Designing a minibinder against the endodeoxyribonuclease RusA

The target, RusA from Burkholderiales: MSAVTFVVPGQPQGKGRAKIVKIGGFSRMATPAKTVAYEGLVAHAAQMALAGRPLLQGPVHVRLAVECQVPGSWSQKKQRAAINGEVMPTTKPDIDNVIKAVFDGCNGVLWKDDVQVVQVTVVKQYSATPCVRFAAVELQPVSADQPQRELLGEPA

The starting minibinder, 93 residues long: SDNIEVIFNDIQGNFIFVHIEKDEKTEDKLVKKIIKIAKDILEENGAKVSMQVRRRKDDDGEDLVDYNILAEGDLKDLEEIMDEMTEAVEKYQ

The predicted pose of the binder on its target:
């Protein structure tokens, strides 16, 4: 079993400039347009990574790295500390919101429904190149091929 | 009547992302026209364009179809490109 991996470019759940055109009587209140667009970006990345293979069918373990932009206004010393993981982001975006947007973007594209996700590992950290890094692995029965512990990255 | 929302989004200065959504009841003819307009403008400006189609439900359980278009490349003056696409699509409002 191989992992499906992809990168979602841009600031995680970034508030980039957007221009919106509505045609007809279309009105929706629940999800902001920028959130929907970000979910679309996730869906695009996931589909390209899956590359026509079947959707993931079984239980899934997801790993995410939420890679936040290092503020350019910080000293060079602090910027290096951020890249090295010595300074960690305690500002927006919220990890739970990123998870929700990424999972919503993968629904119907990588898997049928994110109820299939049984394990999530997430880190939020600074990076020189802001993005969200994604990996998903279908979990397999232990009896045939390899121990469950190896798939989850836990000590054997 | 038609229920289509188009979002043109500037990502990191080197990407344009176009998200087009419609309800499933809306016929595809207008959406296909919008896709062609956006794709033609992006490609005229040197972009490599890829598209993904996604079916989902909104919060009220209505079926939606999304067309997610990513444009990559050495795109110059992203604001002008986004404005050109926006103006062309606004003609259908």
């Amino acid at each position: 079993m191989s992992a499906v991996t992809f990168v979602v470019p841009g600031q995680p759940q970034g508030k980039g400039r957007a221009k919106i055109v509505k045609i007809g009587g279309f009105s929706r209140m629940a999800t902001p347009a920028k959130t929907v667009a970000y979910e679309g970006l996730v869906a695009h990345a996931a589909q390209m990574a899956l590359a026509g293979r079947p959707l993931l069918q079984g239980p899934v373990h997801v790993r995410l790295a939420v890679e936040c932009q290092v503020p350019g206004s910080w000293s060079q010393k602090k910027q290096r500390a951020a890249i090295n993981g010595e300074v960690m982001p305690t500002t927006k975006p919220d990890i739970d919101n990123v998870i929700k947007a990424v999972f919503d973007g993968c629904n119907g594209v990588l898997w049928k429904d994110d109820v299939q996700v049984v394990q999530v590992t997430v880190v939020k950290q600074y990076s020189a190149t802001p993005c969200v890094r994604f990996a998903a692995v279908e979990l397999q029965p232990v009896s045939a091929d390899q121990p469950q512990r190896e798939l989850l990255g836990e000590p054997a | 009547s038609d229920n289509i929302e188009v979002i043109f989004n500037d990502i990191q200065g080197n990407f344009i992302f176009v998200h087009i959504e419609k309800d499933e009841k809306t016929e595809d003819k207008l959406v296909k026209k919008i896709i062609k307009i956006a794709k033609d403008i992006l490609e005229e400006n040197g972009a490599k364009v890829s598209m993904q189609v996604r079916r989902r439900k909104d919060d009220d359980g209505e079926d939606l179809v999304d067309y997610n278009i990513l444009a990559e490349g050495d795109l110059k003056d992203l604001e002008e490109i986004m404005d050109e696409m926006t103006e062309a699509v606004e003609k259908y409002q």

The binder's first strand paired edge to edge with the target, making backbone hydrogen bonds to target R17, K19, V21 and I23. The face of its sheet lay against the target helix carrying A37, G40, L41, H44 and Q47, while its second helix approached target R17, K19 and V21. All structures here were predicted, and every statement about binding came from calculations on their interfaces, not from measurement.

Each candidate carried one or more replacements in the parent sequence, meaning the best binder up to that point, and was compared with it.

1. The first candidate combined N9->F in strand 1 with E21->D in strand 2. N9 had only grazed target G16, R17, A18 and A37, and E21 had grazed target V36. Predicted binding was essentially unchanged, and neither replacement was kept. F9 settled against target G16, A18, K34 and A37, while D21 met target F26 and formed a salt bridge with target R28. These added contacts brought no net gain, although opposing effects of the two replacements could not be excluded.

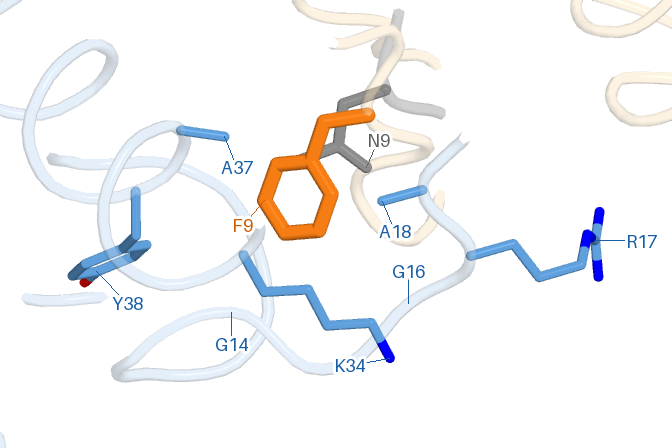
Binder N9->F, with the old side chain in gray, the new one in orange, and target residues including G16, A18, K34 and A37 in blue. The close-ups each come from a single predicted structure, whose polar contacts are dashed; a bond that most other predictions lack is treated as absent in the text.

2. F8->Y added a hydroxyl to a strand 1 residue that had rested against target K19 and shared a backbone hydrogen bond with it. Computed binding went down, so F8 stayed. Y8 lost both interactions and only skimmed target R17 and A18. The longer, more polar ring probably fitted poorly here and disturbed the local strand pairing.

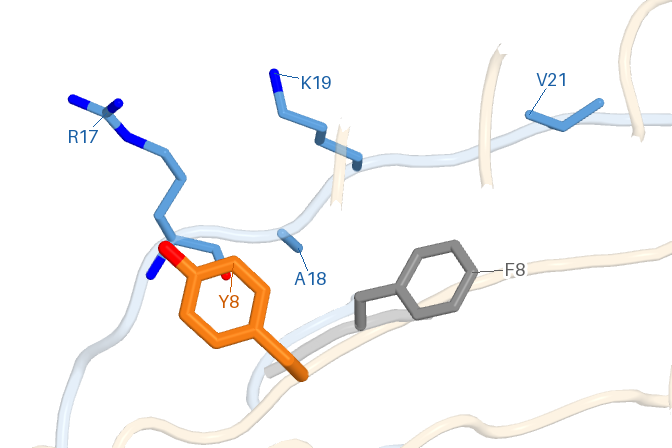
Binder F8->Y beside target R17, A18, K19 and V21.

3. In strand 3, S50->T altered a residue that had hydrogen bonded to target H44 through both backbone and side chain. The replacement was predicted to be neutral and was not adopted. T50 kept the side-chain bond but not the backbone one, suggesting that threonine's hydroxyl could do much the same job as serine's.

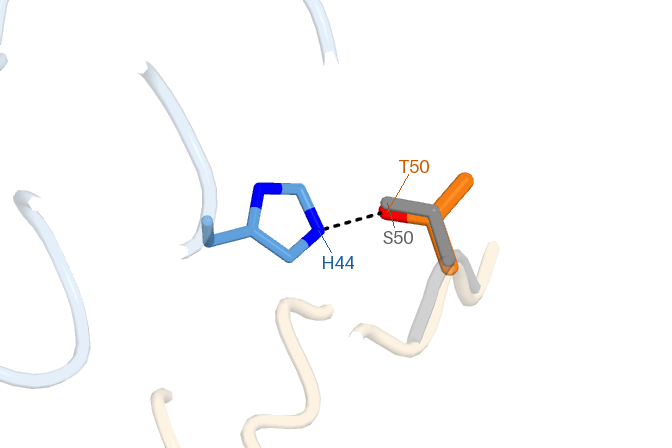
Binder S50->T next to target H44.

4. E5->D shortened a strand 1 side chain that had lain against target I20 and K22, forming a salt bridge with the lysine. This candidate was predicted to bind more weakly and was set aside. D5 instead contacted target S27 and M29, with hydrogen bonds to S27 and the backbone of R28, and binder I7 lost its contact with target I20. The charge was the same, so the likely cause was that the shorter side chain favored a different, less suitable local arrangement.

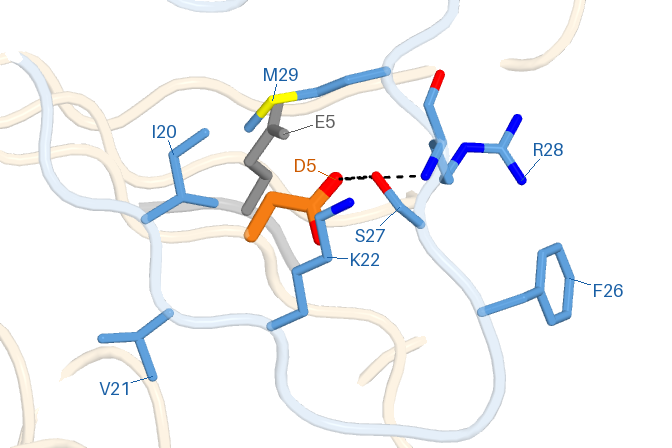
Binder E5->D among target I20, K22, S27, R28 and M29.

5. F8->W placed a larger ring where phenylalanine had contacted target K19 and paired with its backbone. Predicted binding was greatly reduced, and the parent sequence stood. W8 retained both interactions, so the contacts did not explain the loss. One possibility was that the bulky indole was hard to accommodate beside the paired strands.

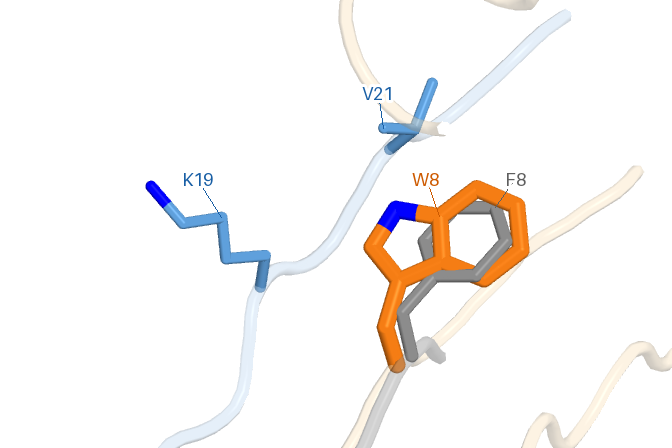
Binder F8->W with target K19 and V21.

6. L70->I in strand 4 came with Y92->S in helix 2. L70 had leaned on target H44, and Y92 had lightly brushed target I23. The pair was predicted to be deleterious and was dropped. I70 still reached H44, but S92 had no lasting target contact. Binder S50 also lost its side-chain bond to target H44, and binder E5 its salt bridge. Either altered branching near the histidine or removal of an aromatic ring from the helix could have been responsible.

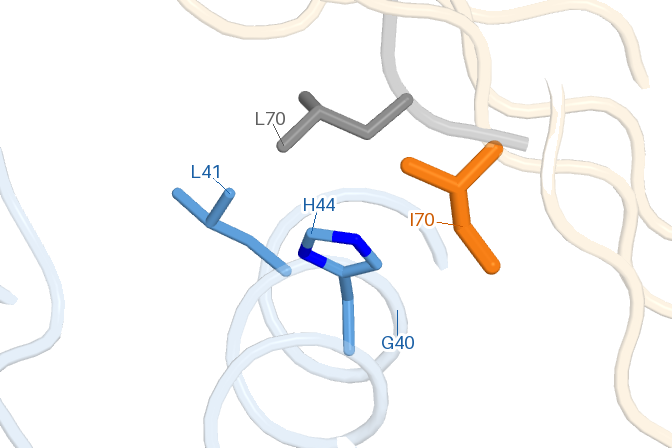
Binder L70->I near target G40, L41 and H44.

7. F8->M exchanged the ring lying against target K19 for a flexible, unbranched side chain. Predicted binding was improved, and M8 entered the parent sequence. It preserved the contact and backbone bond with K19, and binder E79 gained a salt bridge to that lysine, although binder D10 lost its backbone bond to target R17. Together with the tyrosine and tryptophan results, this suggested that a slim, adaptable hydrophobic group suited the space beside the lysine's hydrocarbon stem better than a rigid ring.

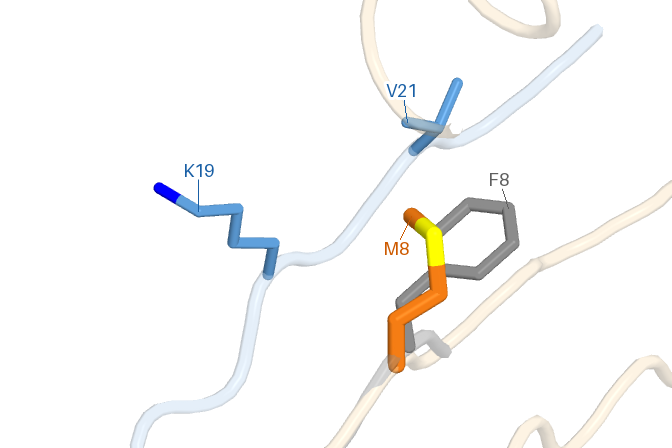
Binder F8->M with target K19 and V21.

8. F17->Y added a hydroxyl to the strand 2 ring that had covered target G40 and L41. Computed binding fell sharply, and F17 was retained. Y17 contacted target A37 and G40 and hydrogen bonded to the G40 backbone, but no longer reached L41, and binder S50 lost its backbone bond to target H44. Glycine leaves a flat patch on a helix that a nonpolar ring can cover closely. The new hydrogen bond probably could not repay the cost of burying a polar group there and shifting the ring.

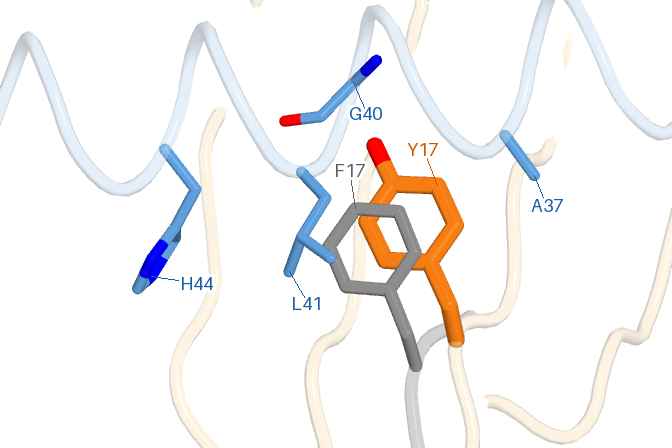
Binder F17->Y facing target A37, G40, L41 and H44.

9. E21->R reversed the charge of a residue that, in this parent sequence, touched target F26. The candidate was predicted to bind more weakly and was discarded. R21 kept that contact and hydrogen bonded to target T31, but binder I4, E5 and F17 lost their contacts with target I23, I20 and L41, respectively. A positive charge near target R28 may have nudged the binder out of position, an idea consistent with the tolerance of aspartate in the first candidate.

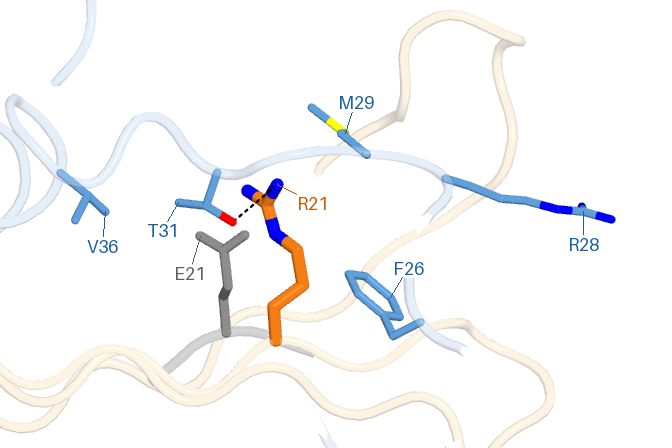
Binder E21->R among target F26, R28, M29, T31 and V36.

10. R56->Y in strand 3 was paired with M82->R in helix 2. R56 had made only glancing contact with target V36, whereas M82 had rested on target K19. The combination was predicted to be strongly deleterious and was rejected. The binder could no longer be placed reliably on the target, so no new contacts could be described. Repulsion between R82 and target R17 and K19 was a plausible cause, but the tyrosine could also have contributed.

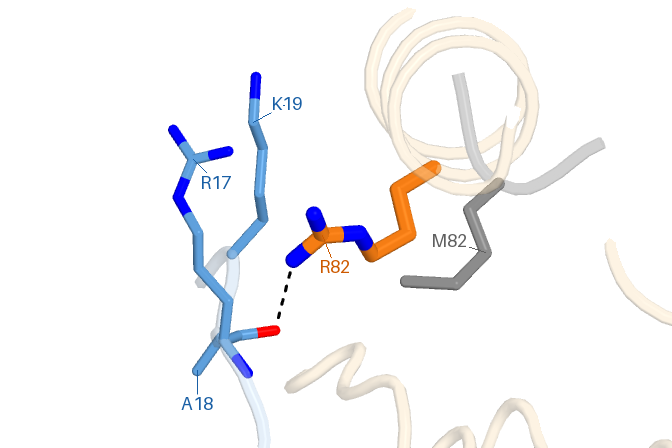
Binder M82->R with target R17, A18 and K19.

11. N9->Q lengthened, by one methylene group, an amide side chain that now lay against target A18. Computed binding went up, and Q9 joined M8 in the parent sequence. Q9 contacted the same alanine, while binder F17 gained a contact with target A37. The contacts at position 9 offered no clear explanation, though the sheet may have seated better on the target helix.

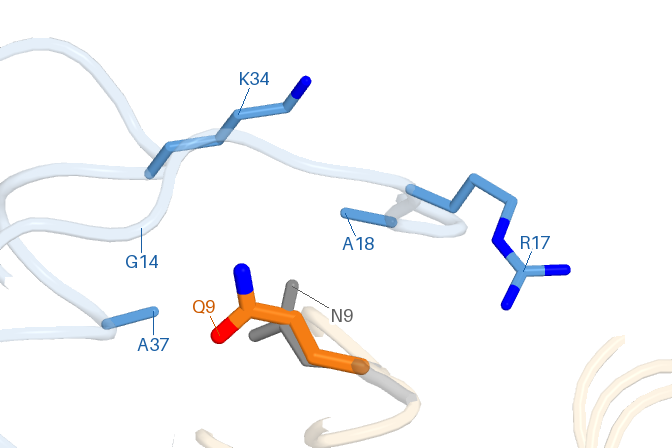
Binder N9->Q near target R17, A18, K34 and A37.

12. Q93->N shortened the binder's C-terminal residue, which had touched target V21 and hydrogen bonded to the backbone of target K22. Predicted binding was about the same, so Q93 remained. N93 kept the hydrogen bond and traded V21 for target I23. Either amide apparently served at this end of the chain.

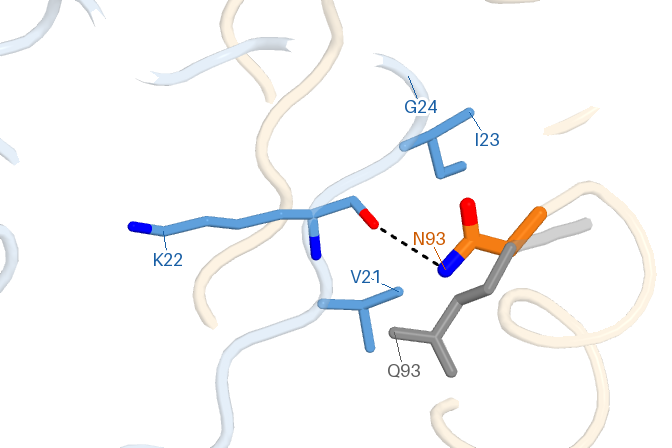
Binder Q93->N alongside target V21, K22, I23 and G24.

13. Q9->E and F17->L were introduced together. Q9 had contacted target A18, and F17 had spanned target A37, G40 and L41. This candidate was predicted to bind far more weakly, and neither replacement was kept. E9 still met target A18 and added a hydrogen bond to the backbone of target G16, while L17 reached only A37. Poorer coverage of the helix was a likely reason, in line with the tyrosine result at position 17, but the effect of the new charge at position 9 was not separated from it.

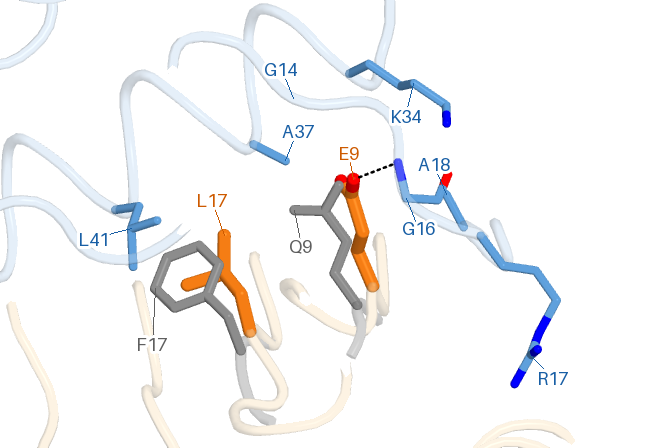
Binder Q9->E and F17->L with target G16, A18, K34, A37 and L41.

14. I4->V trimmed a strand 1 residue that had nestled against target I23 and paired with its backbone. The replacement was predicted to be neutral, and I4 stayed. V4 maintained both interactions, as expected of another beta-branched hydrophobic residue well suited to a strand. Isoleucine's extra carbon seemed to add little.

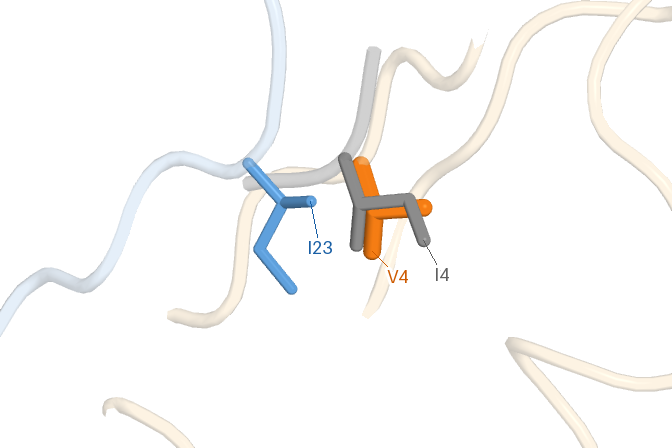
Binder I4->V opposite target I23.

15. D10->V in strand 1 accompanied Q52->A in strand 3. D10 had only brushed target R17, while Q52 had contacted target A43, H44 and Q47 and hydrogen bonded to Q47. The candidate was predicted to bind more tightly, and both replacements passed into the parent sequence. V10 remained marginal to the interface, and A52 touched H44 and Q47 without that hydrogen bond. Farther away, binder D2 gained a backbone bond to target G24, and binder D23 a salt bridge to target R28. Valine may have steadied the strand, or alanine eased the approach to the helix, but neither could be credited alone.

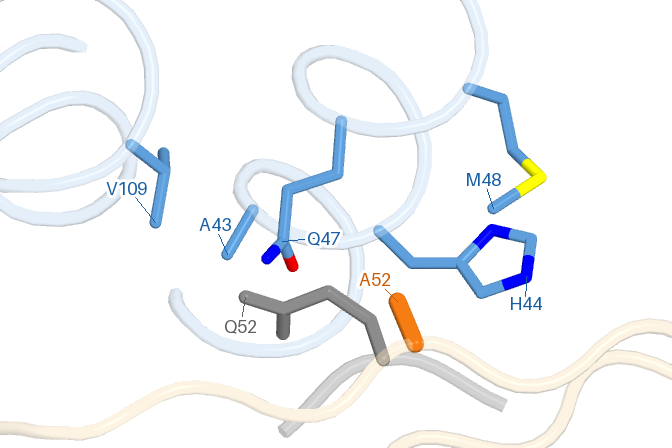
Binder Q52->A facing target A43, H44, Q47, M48 and V109.

16. G13->P was combined with A52->T. G13, in a loop, had made no persistent target contact, and A52 had sat against target H44 and Q47. Computed binding held about level, leaving the parent sequence as it was. P13 likewise made no lasting contact, while T52 added target M48 and a hydrogen bond to Q47. These gains may have been offset by the loss of backbone bonds from binder D2 to target G24 and from binder S50 to target H44.

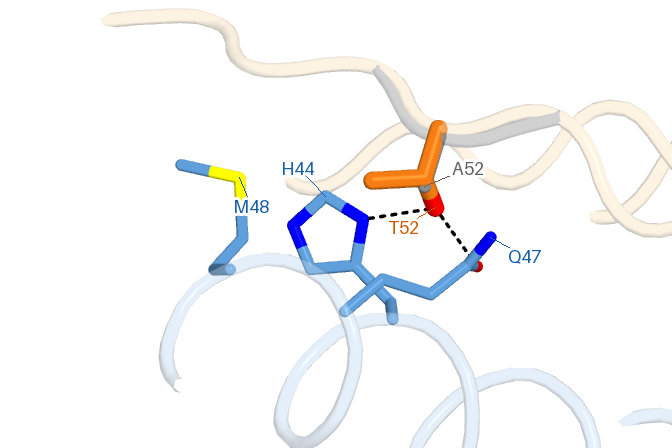
Binder A52->T facing target H44, Q47 and M48.

17. E5->L removed the charge from the residue that had contacted target I20 and formed a salt bridge with target K22. Predicted binding was effectively unchanged, and E5 was retained. L5 lay against target K22 and F26, and binder I34 and Y92 gained contacts with target I23. Since leucine was tolerated and aspartate was not, nonpolar contact with K22 probably mattered more than negative charge as such.

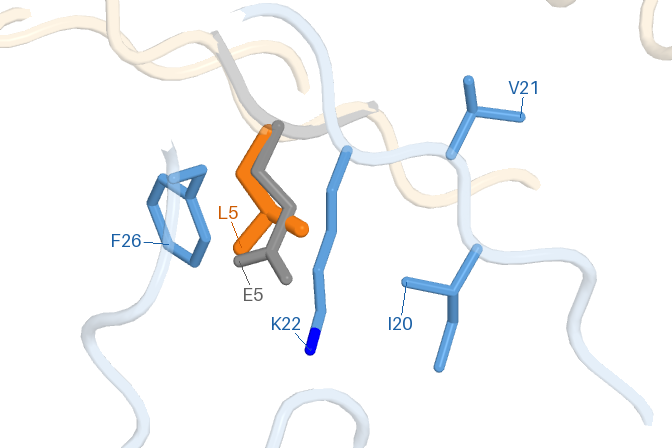
Binder E5->L beside target I20, V21, K22 and F26.

The best design overall was candidate 15, which carried F8->M, N9->Q, D10->V and Q52->A. Its predicted binding was greatly improved over the start, and its interface was modelled with confidence.

Its sequence: SDNIEVIMQVIQGNFIFVHIEKDEKTEDKLVKKIIKIAKDILEENGAKVSMAVRRRKDDDGEDLVDYNILAEGDLKDLEEIMDEMTEAVEKYQ

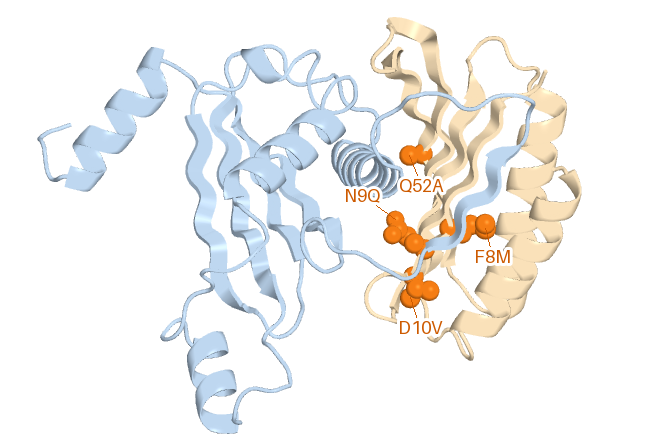
The whole final complex, with the target in pale blue, the binder in pale orange and the side chains that differ from the start as orange spheres.

The predictions favored a binder whose positions 4, 6 and 8 paired with the backbone of target I23, V21 and K19. Position 4 accepted isoleucine or valine, and position 5 glutamate or leucine, but not the short, polar aspartate. Position 8 did best with flexible methionine and poorly with rings larger than phenylalanine. Glutamine was preferred to asparagine at position 9, and valine at 10 was favored in combination with alanine at 52.

Against the target helix, the predictions favored phenylalanine at binder position 17, covering target A37, G40 and L41, and both candidates that replaced it fared much worse. A small hydroxyl side chain at 50 and leucine at 70 accompanied target H44, while binder R54, never varied, bonded to the backbone of target D104 and N107. Acidic binder residues D23, E79 and D83 faced target R28, R17 and K19, respectively, and candidates that brought arginine near those basic residues, at 21 or 82, were disfavored. Above all, the predictions favored preserving strand pairing and close nonpolar fit over trading them for an extra hydrogen bond.